A methionine in a loop of the DUF3617 domain-containing protein from Halomonas chromatireducens stands out at this binding site, nestled against the aromatic framework side chains of a 113-residue nanobody.

Target: MPFRSLLAATVLMLPLTAVAESPNIVPGQWQFTSTTSVEGDMPIPDQTESHQECIVQGDLDDADFQFLEVEEGCELLEHNVSADGVDYKMVCHADGGQADIDGRMDFLGERVEGSVNIQTDSPMGEMTMNTTIEGERLGDC

Starting nanobody: EVQLVESGGGVVQPGGSLRLSCVASRINYVIFFMAWYRQTPGNQRDWLATISSAGVAFYADSVKGRFTVSRDNAKNTVYLQMNSLRPEDTALYYCRDLIFQYWGQGTLVTVSS

Predicted starting complex, target first:
């Protein structure tokens, strides 16, 4: 899963282009780990995925965190991008239900830390889903 | 109202294969997380697999290596490919939208000689 896709795994976004600064990420070989937990009436085990990828400067120069593709039925409420991170808030509606989505990623040079929280309220009940994301530079590719 | 409709169930011999489909309708967004469950009489529904909108999949140990979940976002459809079926896989299979917690009606899979 590409580095940018970790943040987008739970959210799709519409094109909107603006580039402010390069992310504070050192190119190299990276290990990413994400863990998703779901709290609700029919629990699932926590779901952990790990992968490594080689991040080169071109990947960082091409990364467009200002570009958020927002799917039909969703509205972007907040979107803040800097060299030190990205955060956003979004709301999505389905018939009779609402999902509030809060995502962030901190760019810490040789580490990244992030989370996506989804809270729903629908006729079927309440649900909370949390994904934590951790990345660590392991060295040169 | 979101509606999830499973299909593809049926009767199959042990060792056989089936592909289940779950089509979502009356929605205006890509379903972010979908899951498959199954249920035998007198028991709670058991989780089998989850797939994110990005196609990242997770499996219960009991089906890992035999079942594969996939999705086609353009069709709002999630699939469960079931291979090497065993009599203990006989159950009513449900798909679920984990975000809004909708359930489908279920599709019956029977594995018997």
């Amino acid at each position: 899963m590409p580095f940018r896709s970790l943040l987008a795994a739970t959210v799709l976004m519409l094109p909107l282009t603006a580039v402010a600064e390069s992310p504070n990420i050192v190119p190299g070989q990276w290990q990413f780990t994400s863990t998703t937990s779901v709290e609700g009436d029919m629990p699932i085990p926590d779901q952990t995925e790990s992968h490594q990828e080689c991040i080169v400067q071109g990947d960082l120069d091409d990364a467009d965190f200002q570009f958020l593709e927002v799917e039909e039925g969703c509205e972007l409420l907040e979107h803040n991008v800097s060299a030190d991170g990205v955060d956003y808030k979004m709301v999505c509606h389905a018939d009779g239900g609402q999902a509030d989505i809060d995502g962030r990623m901190d760019f810490l040079g040789e580490r990244v830390e992030g989370s996506v929280n989804i809270q729903t309220d629908s006729p079927m009940g309440e649900m909370t889903m949390n994904t934590t994301i951790e990345g660590e530079r392991l060295g040169d590719c | 109202e979101v509606q999830l409709v499973e299909s593809g169930g049926g009767v199959v011999q042990p060792g056989g294969s089936l592909r289940l489909s779950c089509v979502a309708s009356r929605i205006n967004y890509v379903i972010f997380f979908m899951a498959w469950y199954r249920q035998t009489p007198g028991n709670q529904r058991d989780w089998l697999a989850t797939i994110s909108s990005a196609g990242v999949a997770f499996y219960a140990d009991s089906v890992k290596g035999r079942f594969t979940v996939s999705r086609d976002n353009a069709k709002n459809t999630v699939y469960l490919q079931m291979n090497s079926l065993r009599p203990e896989d006989t159950a009513l299979y449900y798909c679920r939208d984990l975000i809004f917690q909708y359930w489908g009606q279920g599709t019956l899979v029977t594995v018997s000689s």

All structures and changes in binding here are computed predictions, unconfirmed by experiment. Numbering runs sequentially along each chain, not by an antibody scheme, and residues belong to the binder unless marked as the target's. The starting nanobody is the first running best.

## Design 1

Does Asn28 to Pro gain or lose affinity compared with the running best?

Result: Neither; predicted affinity is about the same. In CDR1, Asn28 makes a backbone hydrogen bond with target Gly73, whereas proline only grazes target Glu72 and Gly73. That bond appears dispensable. The running best stands.

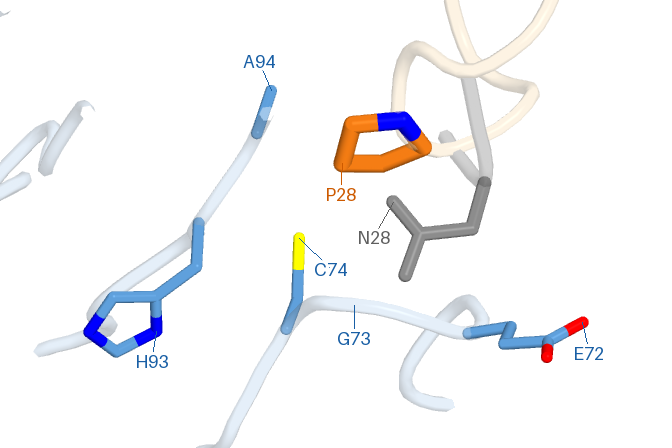
Asn28 to Pro near target Glu72 and Gly73, with the old side chain gray, the new one orange and target residues blue. These views use one predicted model apiece and draw its polar contacts as dashes; the discussion ignores those that don't recur across predictions.

## Design 2

Is the binder worse after Asn28 to Gly and Tyr102 to Arg?

Result: Yes, it is predicted to bind far worse. Besides Asn28's bond, the pair puts at risk CDR3 Tyr102's hydrogen bond to the backbone of target Asp95 and its contact with target Met124. No reliable pose emerges, and neither substitution can be singled out.

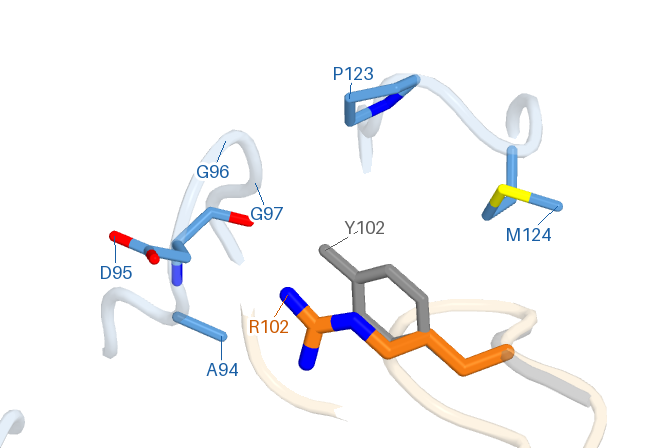
Tyr102 to Arg, overlaid on the earlier pose, near target Asp95 and Met124.

## Design 3

What happens to binding with Phe58 to Lys?

Result: Predicted binding falls sharply. The CDR2 ring lies across the target strand of Gln47, Thr48 and Glu49. A flexible, charged lysine may cover that surface poorly despite the nearby acid, although the variant's placement is too uncertain to tell.

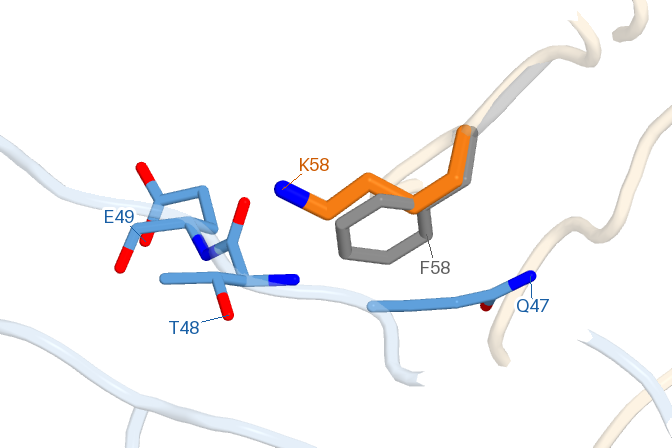
Phe58 to Lys, overlaid on the earlier pose, beside target Gln47, Thr48 and Glu49.

## Design 4

Is Phe58 to Asn with Ile99 to Val an improvement over the running best?

Result: Yes, a predicted improvement. Asn58 still rests on target Gln47 and adds a hydrogen bond to the backbone of target Thr48, a natural partner for an amide. In CDR3, Val99 keeps the backbone bond to target Thr120 but trades target Ile118 and Met129 for Met127. Either substitution could be responsible, and both are carried forward.

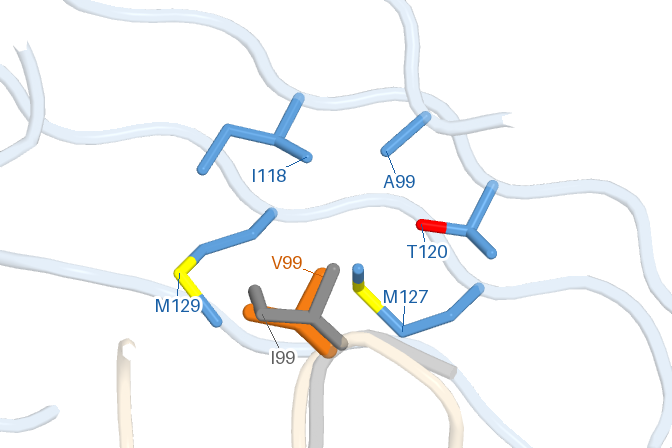
Ile99 to Val among target Ile118, Thr120, Met127 and Met129.

## Design 5

Would Arg96 to Ser make binding worse or better?

Result: Far worse, as modelled. Arg96 in CDR3 forms a salt bridge with target Asp41. The short serine finds no lasting contact, and the binder adopts a different pose. This comparison cannot separate the loss of charge from the loss of length.

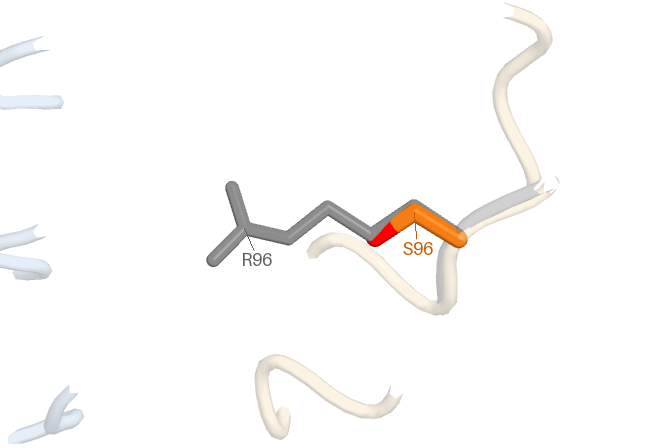
Arg96 to Ser, with the old binder overlaid on the new pose and no target residue near enough to draw.

## Design 6

Does Val30 to Pro gain or lose affinity?

Result: It gains predicted affinity. Val30 in CDR1 only brushes target Glu71, while proline sits against target Glu71 and Cys74. Nearby, Asn28 regains its bond with target Gly73 and Phe32 reaches target Ile101. Proline's rigid ring may hold the loop in a shape that fits. Pro30 joins the running best.

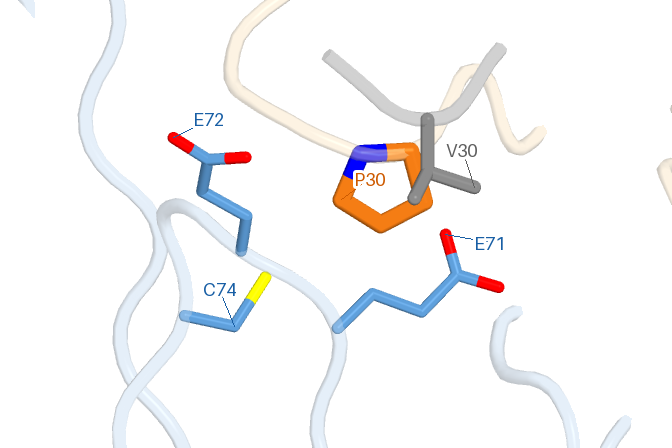
Val30 to Pro beside target Glu71, Glu72 and Cys74.

## Design 7

Is the binder worse after Val99 to Pro and Phe100 to Leu?

Result: Yes, predicted binding is worse, and the pose changes. Phe100 in CDR3 spreads over target Cys92 to Ala94, Gly97 to Ala99 and Thr120; leucine retains only target Cys92. Pro99, lacking a backbone NH, meets target Met129 and loses the bond to target Thr120. Either loss could matter.

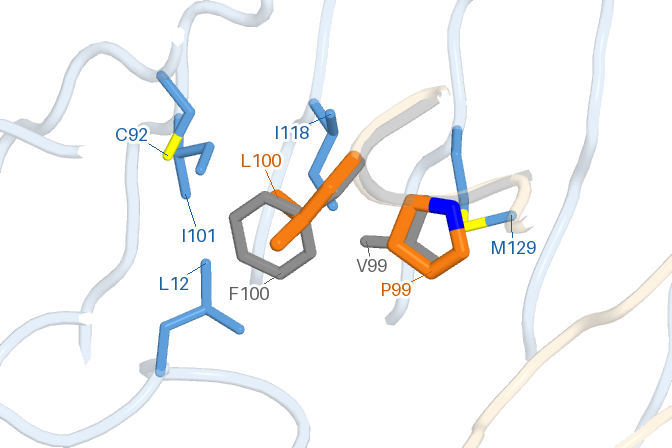
Val99 to Pro and Phe100 to Leu near target Cys92 and Met129, with the old binder overlaid on the new pose.

## Design 8

Does Tyr29 to Pro with Phe32 to Ile improve on the running best?

Result: No, it is a predicted step backward. Position 29 moves from target Ala94 to Cys74, which Pro30 no longer touches. Ile32 gives up the ring's contacts with target Thr10, Cys92 and Ile101. Removing both aromatics probably loosens the fit of CDR1.

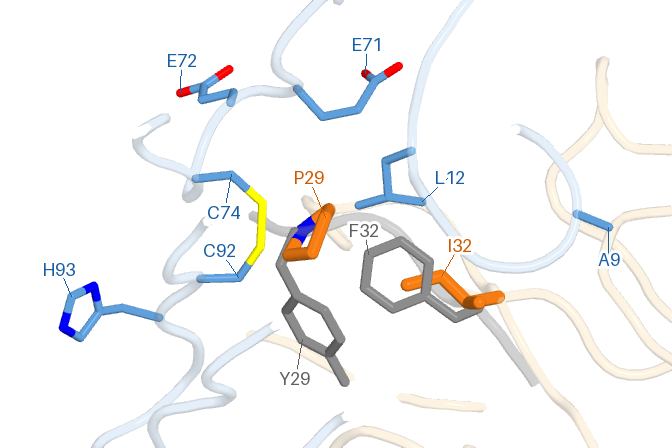
Tyr29 to Pro and Phe32 to Ile near target Glu71, Cys74 and Cys92.

## Design 9

Suppose Asn28 to Gly and Pro30 to Val are introduced: what happens to binding?

Result: Predicted binding decreases. Gly28 loses the bond with target Gly73, and Val30 keeps target Glu71 but not Cys74. This agrees with proline's benefit in design 6, though glycine's flexibility may also contribute.

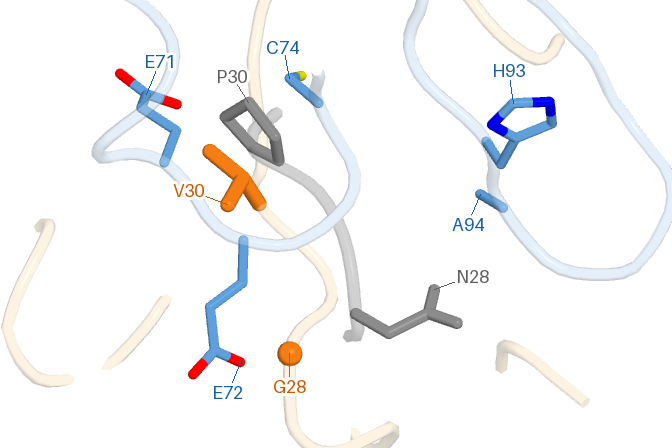
Asn28 to Gly and Pro30 to Val near target Glu71, Glu72 and Cys74.

## Design 10

Hypothetically, would Phe33 to Leu with Phe100 to Met be worse or better?

Result: Far worse in the prediction, with no dependable pose. In the running best, CDR1 Phe33 leans on target Met129 and Phe100 covers the patch around target Ala94. Both replacements are hydrophobic, suggesting that ring shape or size matters in at least one position.

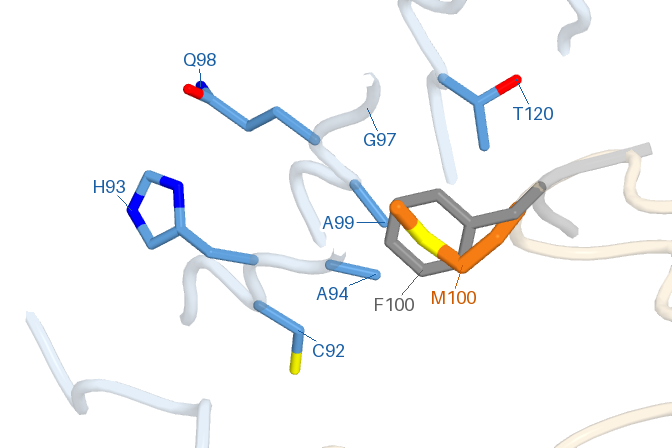
Phe100 to Met with target Cys92, Ala94, Ala99 and Thr120.

## Design 11

Does Ala57 to Thr gain or lose affinity?

Result: Neither; computed affinity is roughly conserved. Ala57 in CDR2 has no consistent target contact, and threonine merely skims target Thr48, so the position seems peripheral. The running best keeps alanine.

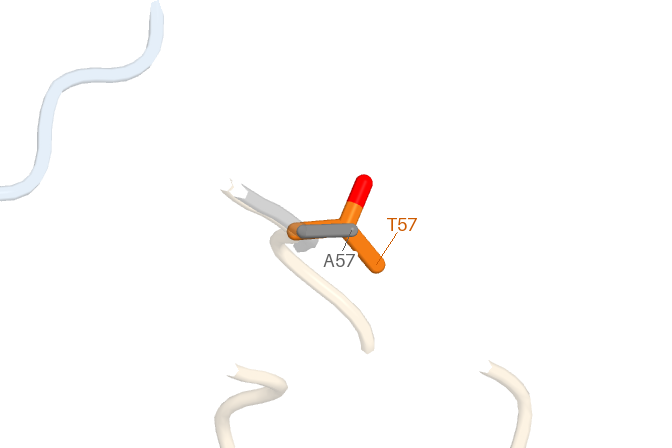
Ala57 to Thr, with no target residue near enough to draw.

## Design 12

Is the binder worse after Asn58 to Leu?

Result: Yes, it is expected to bind far worse. Leucine touches target Gln47 and Glu49, but its side chain cannot hydrogen bond to the backbone of target Thr48. Thr50 and Val56 also lose packing against this strand. Since leucine is similar in size, asparagine's amide is probably what counts.

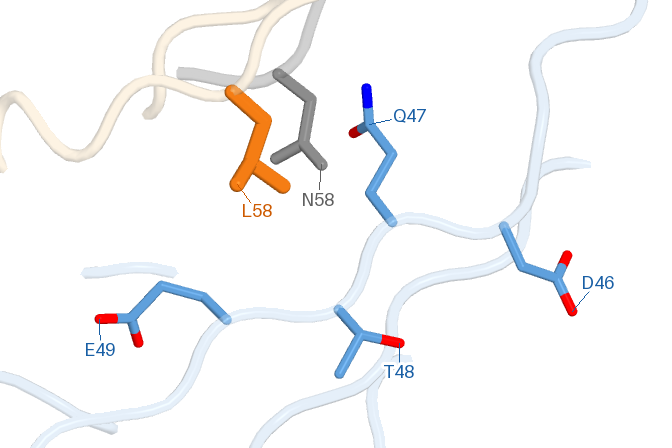
Asn58 to Leu along target Gln47, Thr48 and Glu49.

## Design 13

What happens to binding with Tyr29 to Ser and Phe100 to Tyr?

Result: Modelled binding drops steeply. Serine removes a ring that rests on target Ala94, and Tyr100 adds a hydroxyl that the closely fitted patch may not accommodate. Without a trustworthy pose, the cause stays open.

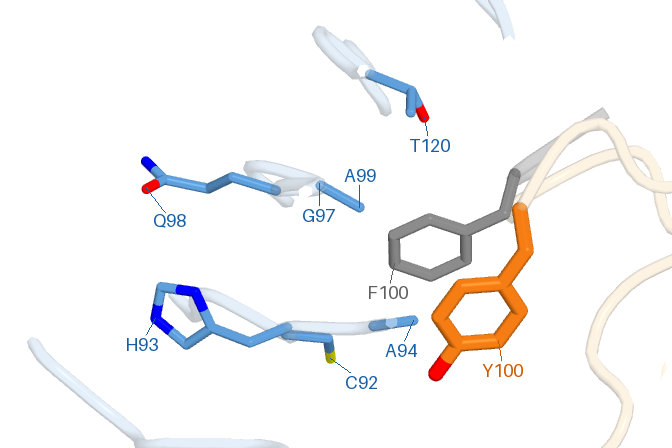
Phe100 to Tyr, overlaid on the earlier pose, near target Cys92, Ala94 and Thr120.

## Design 14

Is Ala57 to Thr with Asn58 to Phe an improvement?

Result: No, it is a predicted step backward. Thr57 stays clear of the target. Phe58 again spans target Gln47 to Glu49, but without the backbone bond. As Thr57 alone is neutral, position 58 is the likely cause, with the ring's broad contact perhaps compensating better than leucine does.

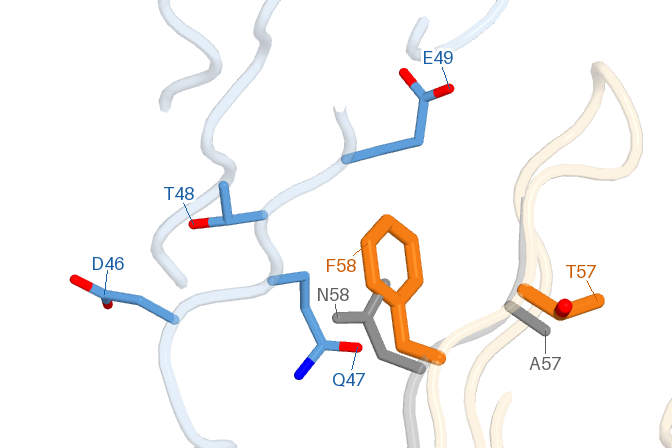
Ala57 to Thr and Asn58 to Phe beside target Gln47, Thr48 and Glu49.

## Design 15

Would Ala57 to Thr with Arg96 to Glu make binding worse or better?

Result: Better, by prediction. Thr57 only skims target Thr48, and Glu96 replaces the salt bridge to target Asp41 with a normally unfavorable pairing of like charges, so their own contacts do not explain the gain. However, Leu98 now reaches target Ile44, and Gln101 touches target Asp41 and bonds to its backbone.

Because Thr57 alone is neutral, Glu96 probably drives the change, perhaps by resettling CDR3 in a way the shorter serine cannot. Both substitutions are carried forward.

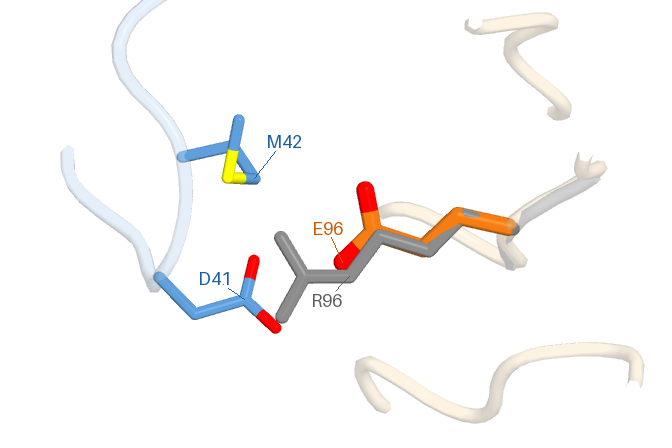
Arg96 to Glu near target Asp41 and Met42.

## Design 16

Does Phe32 to Ile with Ala54 to Gly gain or lose affinity?

Result: It loses a great deal of predicted affinity. Position 32 leaves target Cys92, and position 54 in CDR2 leaves target Ala9; the smaller residues make only glancing contact. The pose shifts and Thr50 loses its hydrogen bond to target Gln47. One or both original side chains may help seat the binder.

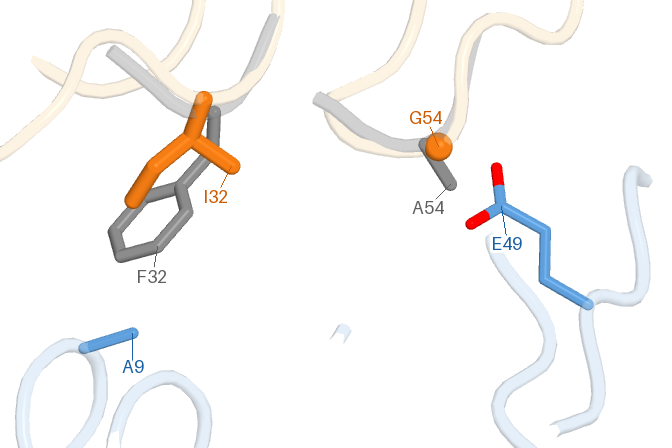
Phe32 to Ile and Ala54 to Gly near target Ala9 and Glu49, with the old binder overlaid on the new pose.

## Design 17

Is the binder worse after Tyr29 to Lys?

Result: Yes, it is predicted to bind far worse. Lysine still touches target Ala94 and even adds a salt bridge with target Asp95, so its own contacts do not explain the drop. Leu98 loses target Ile44 and Phe100 loses target Gly97, hinting that the tyrosine ring helps position CDR3.

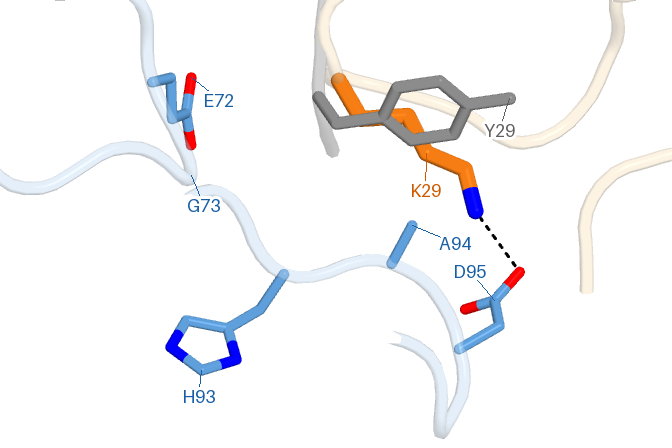
Tyr29 to Lys near target Ala94 and Asp95.

## What this target wants

The overall best is design 15, predicted to bind far better than the start. It carries Val30 to Pro, Ala57 to Thr, Phe58 to Asn, Arg96 to Glu and Ile99 to Val.

Final nanobody: EVQLVESGGGVVQPGGSLRLSCVASRINYPIFFMAWYRQTPGNQRDWLATISSAGVTNYADSVKGRFTVSRDNAKNTVYLQMNSLRPEDTALYYCEDLVFQYWGQGTLVTVSS

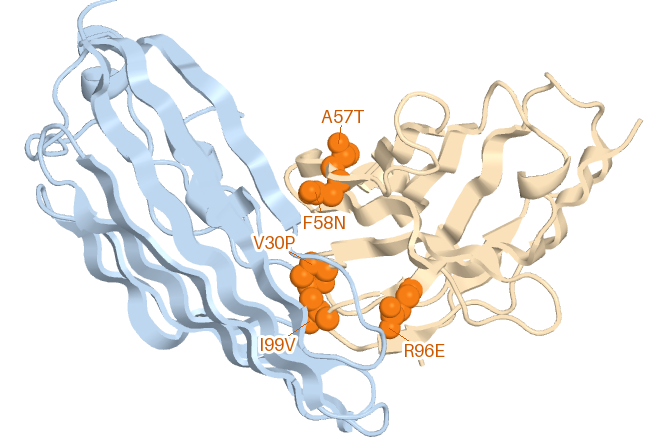
The final complex, with the target pale blue, the binder pale orange and the side chains that differ from the start as orange spheres.

The predictions most clearly favor an aromatic Tyr29 on target Ala94, a rigid Pro30 against target Cys74, and an amide at 58 that bonds to the backbone of target Thr48. They also favor keeping Phe32, Phe33, Ala54, Phe100 and Tyr102, along with a residue at 99 whose backbone can bond to target Thr120, although that evidence comes from paired substitutions. Framework Tyr37, Trp47 and Trp103, never varied, cover the target's hydrophobic loop residues Met42, Ile44 and Pro45.

Position 57 accepts alanine or threonine, and at 96 the predictions favor glutamate, tried alongside Thr57, over arginine. They disfavor serine at 96, lysine or leucine at 58, and lysine at 29. On this modelled surface, close packing and hydrogen bonds to the target's backbone are better guides than matching opposite charges.